A tryptophan on one strand of the Cu-Zn superoxide dismutase from Rhizobiaceae marks the site considered here, a surface of strands and neighbouring loops that also carries several phenylalanines. The binder is a 65-residue minibinder of two helices joined by a loop. Every structure and outcome below is computed, and statements about binding express the predicted quality of an interface, untested by experiment.

Target sequence: MMRTMIAIACAAGMAGAASAQQSSQTATAEFVGKDGTDIGRATLTAGGKGVLIEMEISGLPKDTWVAFHAHEMGRCDPKDGFESAGKHFAGEDENAEHGFLASNGPHAGDMPNQYVGADGTLRAQVFNSFVSLDDRATALRGRALVIHVHSDDNRSQPSGDAGDRLACAVVK

Starting design: QDPEFEKEFLKQLLQMQMEMHELLYELRKGGGKADPKLLAELKKKIEEYQKVQREMQERIAKAAQ

In the starting model, the binder's first helix runs from target Q125 and F127 to F100, P106 and F130. Its second helix passes from target F100 and L101, over P112 and Q114, to W65, Y115 and R123. Substitutions always refer to the binder, and each variant is compared with the working design, the best obtained up to that point.

The sequence containing Q50F is predicted to bind the target more loosely. Q50, on the second helix, rests against target W65. Phenylalanine might seem a natural partner for an indole, yet the variant has no reliable placement on the target. The ring may be too bulky or too nonpolar for this spot, and Q50 stays.

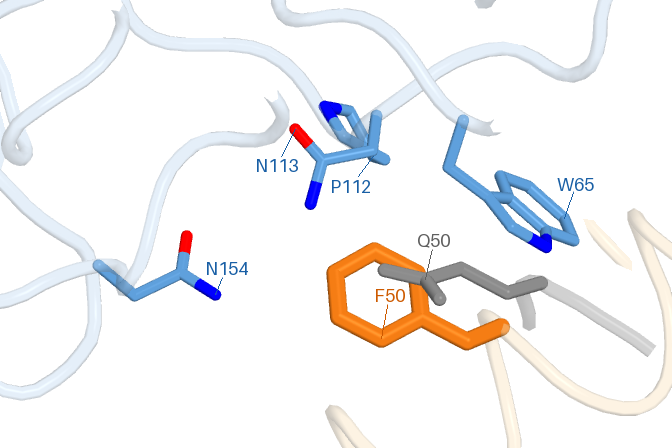
Q50F beside target W65, P112, N113 and N154, with the old side chain in gray, the new one in orange and target residues in blue. Here and below, any dashes link polar atoms that lie close in one sampled model; only those that persist from model to model count as bonds in the text.

Versus the working design, M18F is predicted to bind about equally well. Neither side chain at this first-helix position touches the target consistently, so the ring apparently adds no useful surface. Some second-helix contacts shift without net benefit, and M18 is retained.

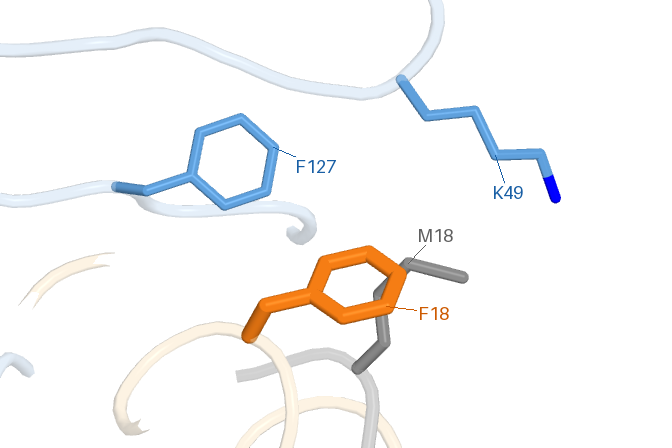
M18F with target K49 and F127.

The expected effect of Q17L, M20S and I46L together on affinity is detrimental. Binder Q17 hydrogen-bonds to the backbone of target F127, while M20 meets target F100 and I46 meets F100 and L101. Leucine cannot make that bond, serine offers little nonpolar surface, and the branching changes at position 46. The binding mode becomes uncertain, and the loss cannot be assigned to any one substitution.

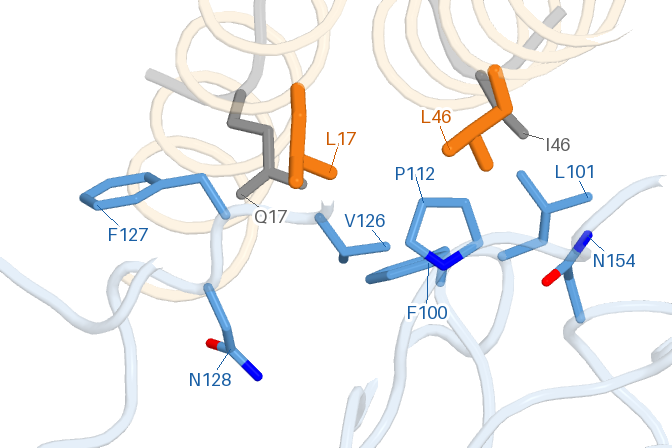
Q17L and I46L near target F100, L101, P112 and F127.

According to the model, L42H probably lowers affinity. L42, on the second helix, lies against target F100 and L101, and with histidine no well-defined complex emerges. A polar imidazole is plausibly a poor match for this hydrophobic pair, so leucine remains.

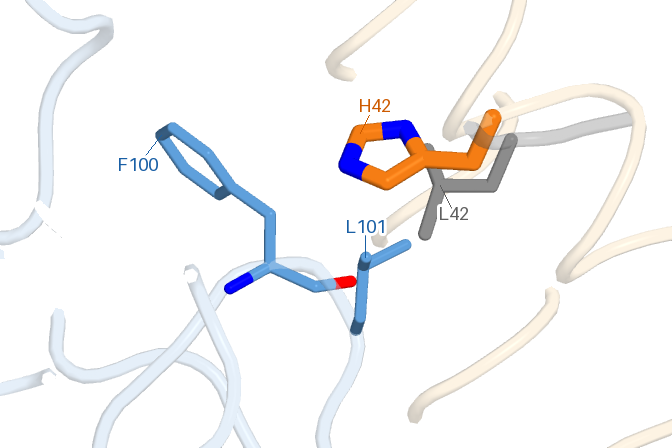
L42H with target F100 and L101.

The sequence containing Y25H is predicted to bind much more tightly. Y25, on the first helix, has no lasting contact with the target, whereas H25 hydrogen-bonds to target S129 and rests against F130. The smaller ring seems to supply a polar atom and a flat face just where this loop can use them. Farther away, binder Y49 gains a hydrogen bond to target Q114, and I60 and A61 reach R123 and G117, although Q57 loses its bond to the Y115 backbone. This variant becomes the working design.

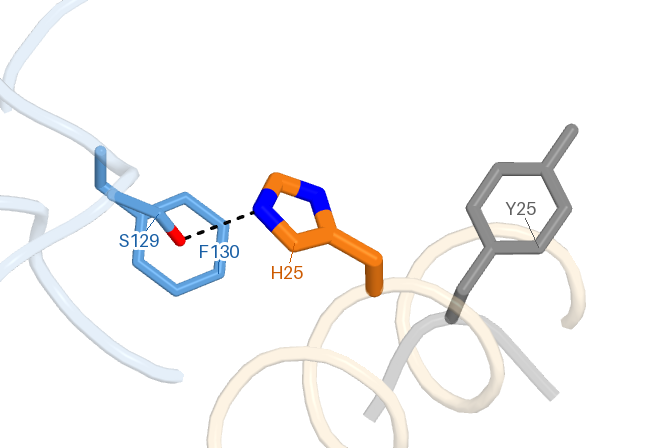
Y25H with target S129 and F130.

Against this new working design, Q17V is predicted to bind far worse. Binder Q17 now hydrogen-bonds to the backbone of both Q125 and F127 on the target strand, and lies along V126 and F127. Valine is short, lacks an amide and is a weak helix former, any of which may explain why the model no longer settles on a binding mode.

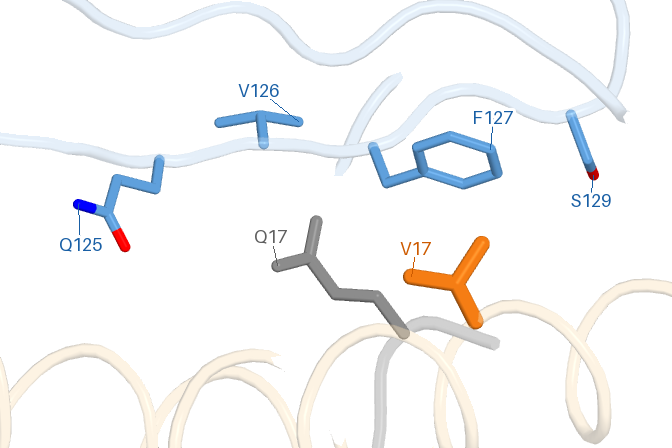
Q17V with target Q125, V126, F127 and S129.

The expected effect of A34S, L39M and A61L on affinity is strongly detrimental. In the binder's loop, S34 gives up a faint contact with target S103. M39 still meets target L101, and L61 extends its reach from G117 to A118 and D119. Binder H21, meanwhile, loses its hydrogen bond to the target S129 backbone. The larger residue at the helix end could be displacing the binder, but no substitution is isolated, and none is kept.

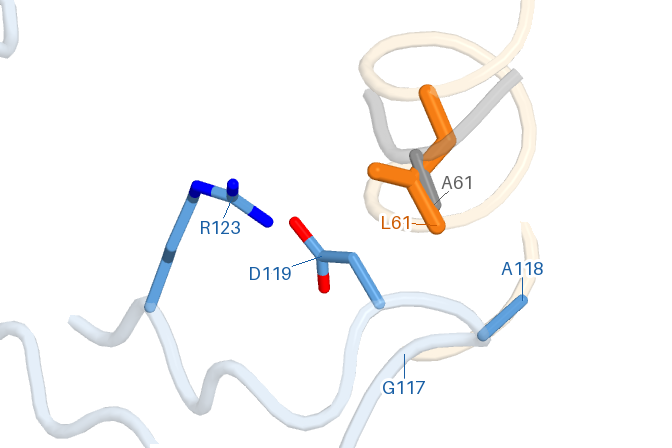
A61L with target G117, A118, D119 and R123.

In the model, E58Q probably leaves affinity unaltered. E58, on the second helix, lies against target Y115, which glutamine only brushes. Binder Q53 trades its hydrogen bond to target Q114 for one to the N113 backbone, and A61 leaves G117. The charge at position 58 appears to matter little, and the working design stands.

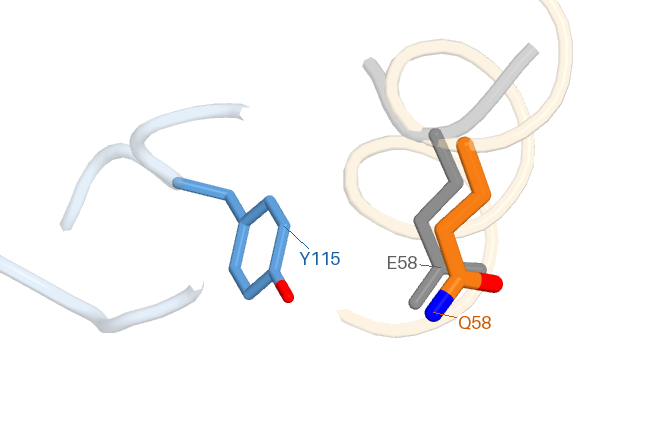
E58Q with target Y115.

The sequence containing Q17N is predicted to bind more loosely. Asparagine keeps the amide, the contact with target F127 and the bond to its backbone, but loses the Q125 backbone bond and the contact with V126. Being a methylene shorter, it presumably cannot span the same stretch of strand. Together with the valine result, this suggests that both the amide and its reach matter, and Q17 stays.

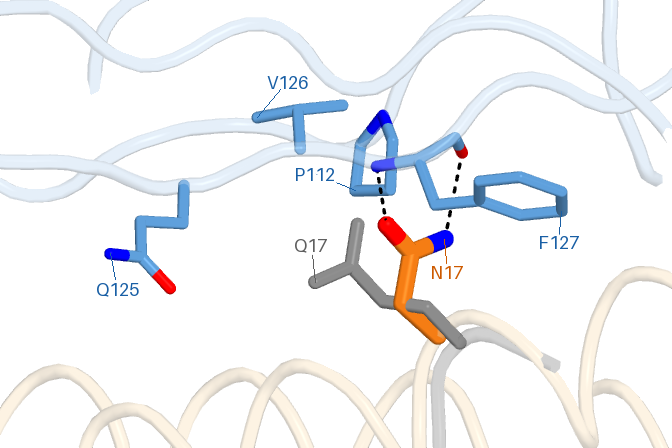
Q17N with target P112, Q125, V126 and F127.

Compared with the working design, the combination of Q50E, R54K and Q57H is predicted to bind better. On the second helix, E50 keeps the contact with target W65 and adds a hydrogen bond to N113. K54 lies against W65 and Y115 as arginine did, while H57 keeps Y115 but relinquishes R123. Binder Q53 now touches W65 and bonds to the N113 backbone instead of Q114, while Q17 loses its packing with F127 and I60 with R123.

Unlike phenylalanine, glutamate preserves the shape and polarity of glutamine at position 50, which may suit a spot between an indole and an asparagine. The credit cannot be divided, however, and all three substitutions enter the working design.

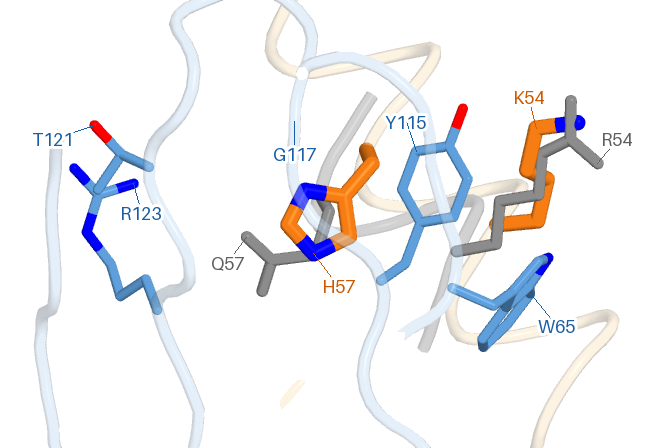
Q57H and R54K with target W65, Y115, G117, T121 and R123.

The expected effect of L24I, R28A and A34L on affinity is strongly detrimental. I24 retains the contacts of leucine with target F100, P106 and F130, and L34 still meets S103. A28, however, loses both the hydrogen bond that arginine makes to the P106 backbone and its contact with F130, and binder H21 again loses its bond to the S129 backbone. Removing the arginine is a plausible cause, though it is not tested alone. The variant is set aside.

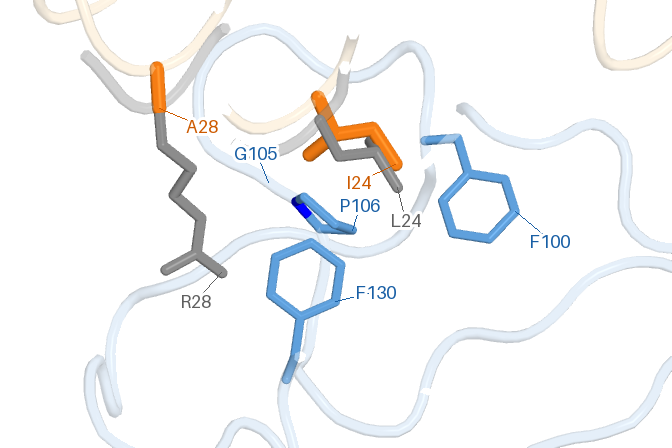
L24I and R28A with target F100, G105, P106 and F130.

The model indicates that Q53R probably lowers affinity sharply. Q53, midway along the second helix, lies against target W65 and Q114 and hydrogen-bonds to the backbone of N113 and Y115. Arginine touches W65, Y115 and A124 and bonds instead to Q114 and the R123 backbone, while binder H21 loses its packing with F127. These new contacts evidently do not compensate, perhaps because a long cation cannot reproduce the fit of a compact amide against the backbone. Q53 is kept.

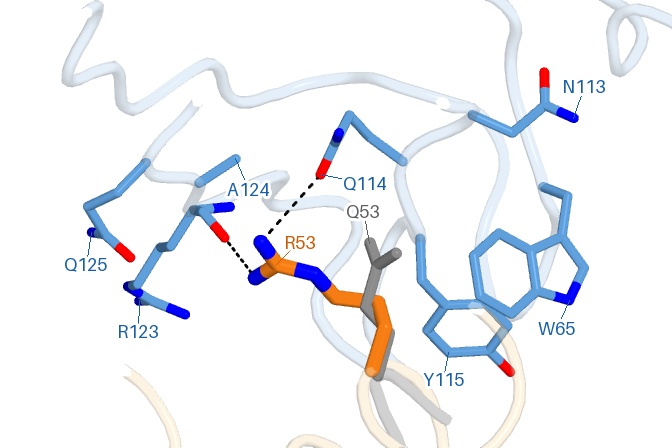
Q53R with target W65, N113, Q114, Y115, R123 and A124.

The sequence containing D2E is predicted to bind with essentially unchanged tightness. Position 2 precedes the first helix, and neither acid engages the target. The substitution is not adopted.

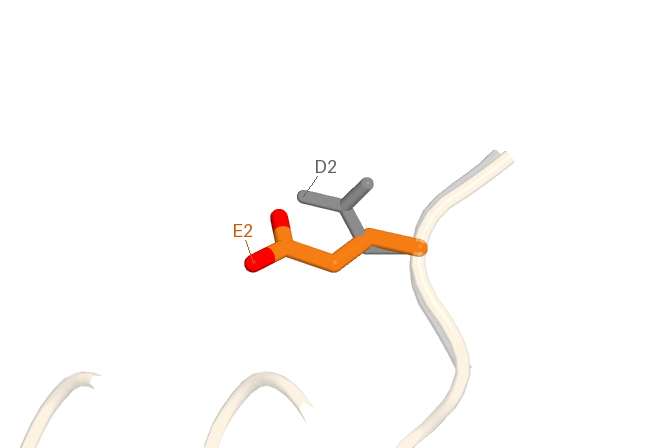
D2E, with no target residue close enough to be drawn.

Versus the working design, Q15A is predicted to bind about as well. Neither residue at this first-helix position makes a persistent target contact, and alanine is readily accommodated in helices. With nothing gained, Q15 remains.

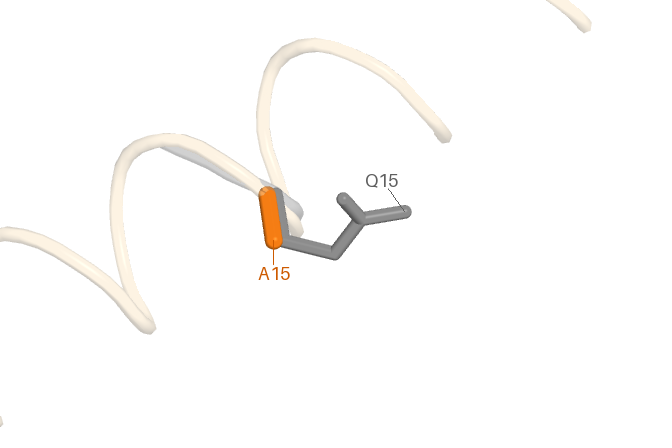
Q15A, with no target residue near enough to appear.

The expected effect of L10I, L24F and L39A on affinity is detrimental. I10 still meets target Q125. F24 keeps target F100 and F130 but loses P106, and A39 no longer reaches L101. Both losses reduce the nonpolar cover of this target loop, which could account for the result, although their shares are unknown. The three leucines stay.

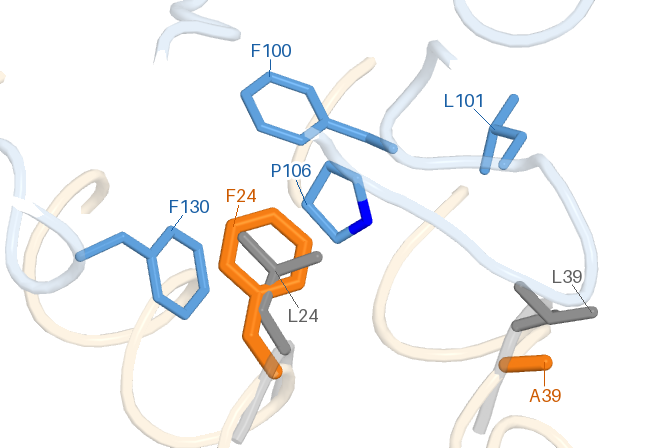
L24F and L39A with target F100, L101, P106 and F130.

By the model's estimate, E6M probably does not alter affinity. E6, early in the first helix, only grazes target R123, and methionine makes no regular contact. Any attraction between the opposite charges seems to contribute little, and the working design is unchanged.

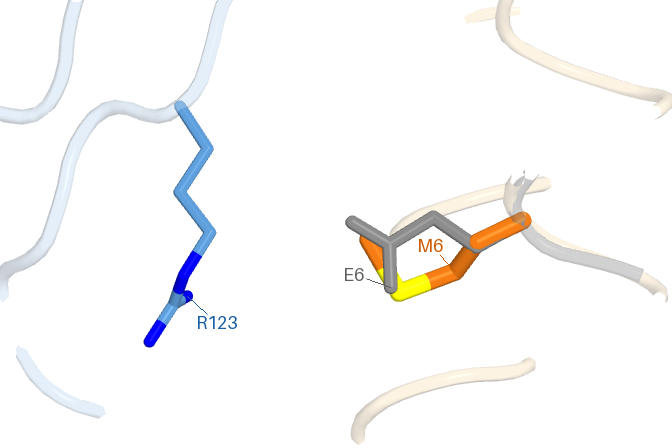
E6M with target R123.

The sequence containing E6W, L24F and K33E is predicted to bind much more loosely. W6 and the loop residue E33 give up marginal contacts with target R123 and S103, respectively. F24 again loses P106, and the adjacent binder H25 loses F130. The phenyl ring may crowd this corner, consistent with the poorer showing of both variants that carry it, but it is never examined alone. The variant is discarded.

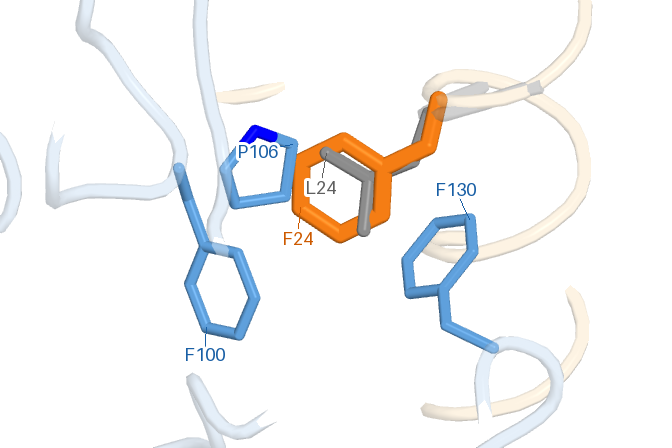
L24F with target F100, P106 and F130.

The best design overall carries Y25H, Q50E, R54K and Q57H. It is predicted to bind far better than the starting design, and its interface is modelled with confidence.

Final design: QDPEFEKEFLKQLLQMQMEMHELLHELRKGGGKADPKLLAELKKKIEEYEKVQKEMHERIAKAAQ

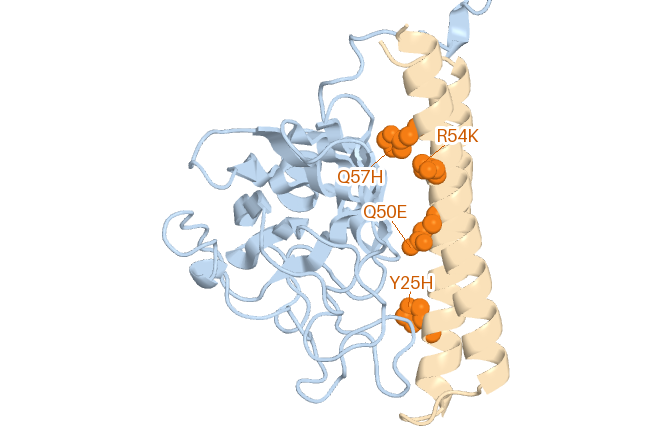
The final complex, with the target in pale blue, the binder in pale orange and side chains that differ from the start as orange spheres.

For this target, the predictions favor a binder that combines hydrophobic cover with precisely placed hydrogen bonds. Target F100, L101, P106 and F130 are met by aliphatic residues at binder positions 24, 39, 42 and 46, with the most direct support for leucine at 42. On the first helix, the preferred residues are glutamine at 17, long enough to reach the backbone of target Q125 and F127, and histidine at 25, against S129 and F130. Binder H21 and R28 supply further bonds to the target backbone in this region. On the second helix, glutamine at 53 suits the backbone of target N113 and Y115, and E50, K54 and H57 are favored as a set around W65 and Y115.

The models argue against shortening residue 17, placing histidine at 42, or introducing phenylalanine at 50 or arginine at 53. Phenylalanine at 24 and alanine at 28 or 39 are also suspect, though only on evidence from combined substitutions. The single substitutions at positions 2, 6, 15, 18 and 58 make little predicted difference, so the side chains that most deserve care are those covering the target's hydrophobic loop and those bonding to its backbone.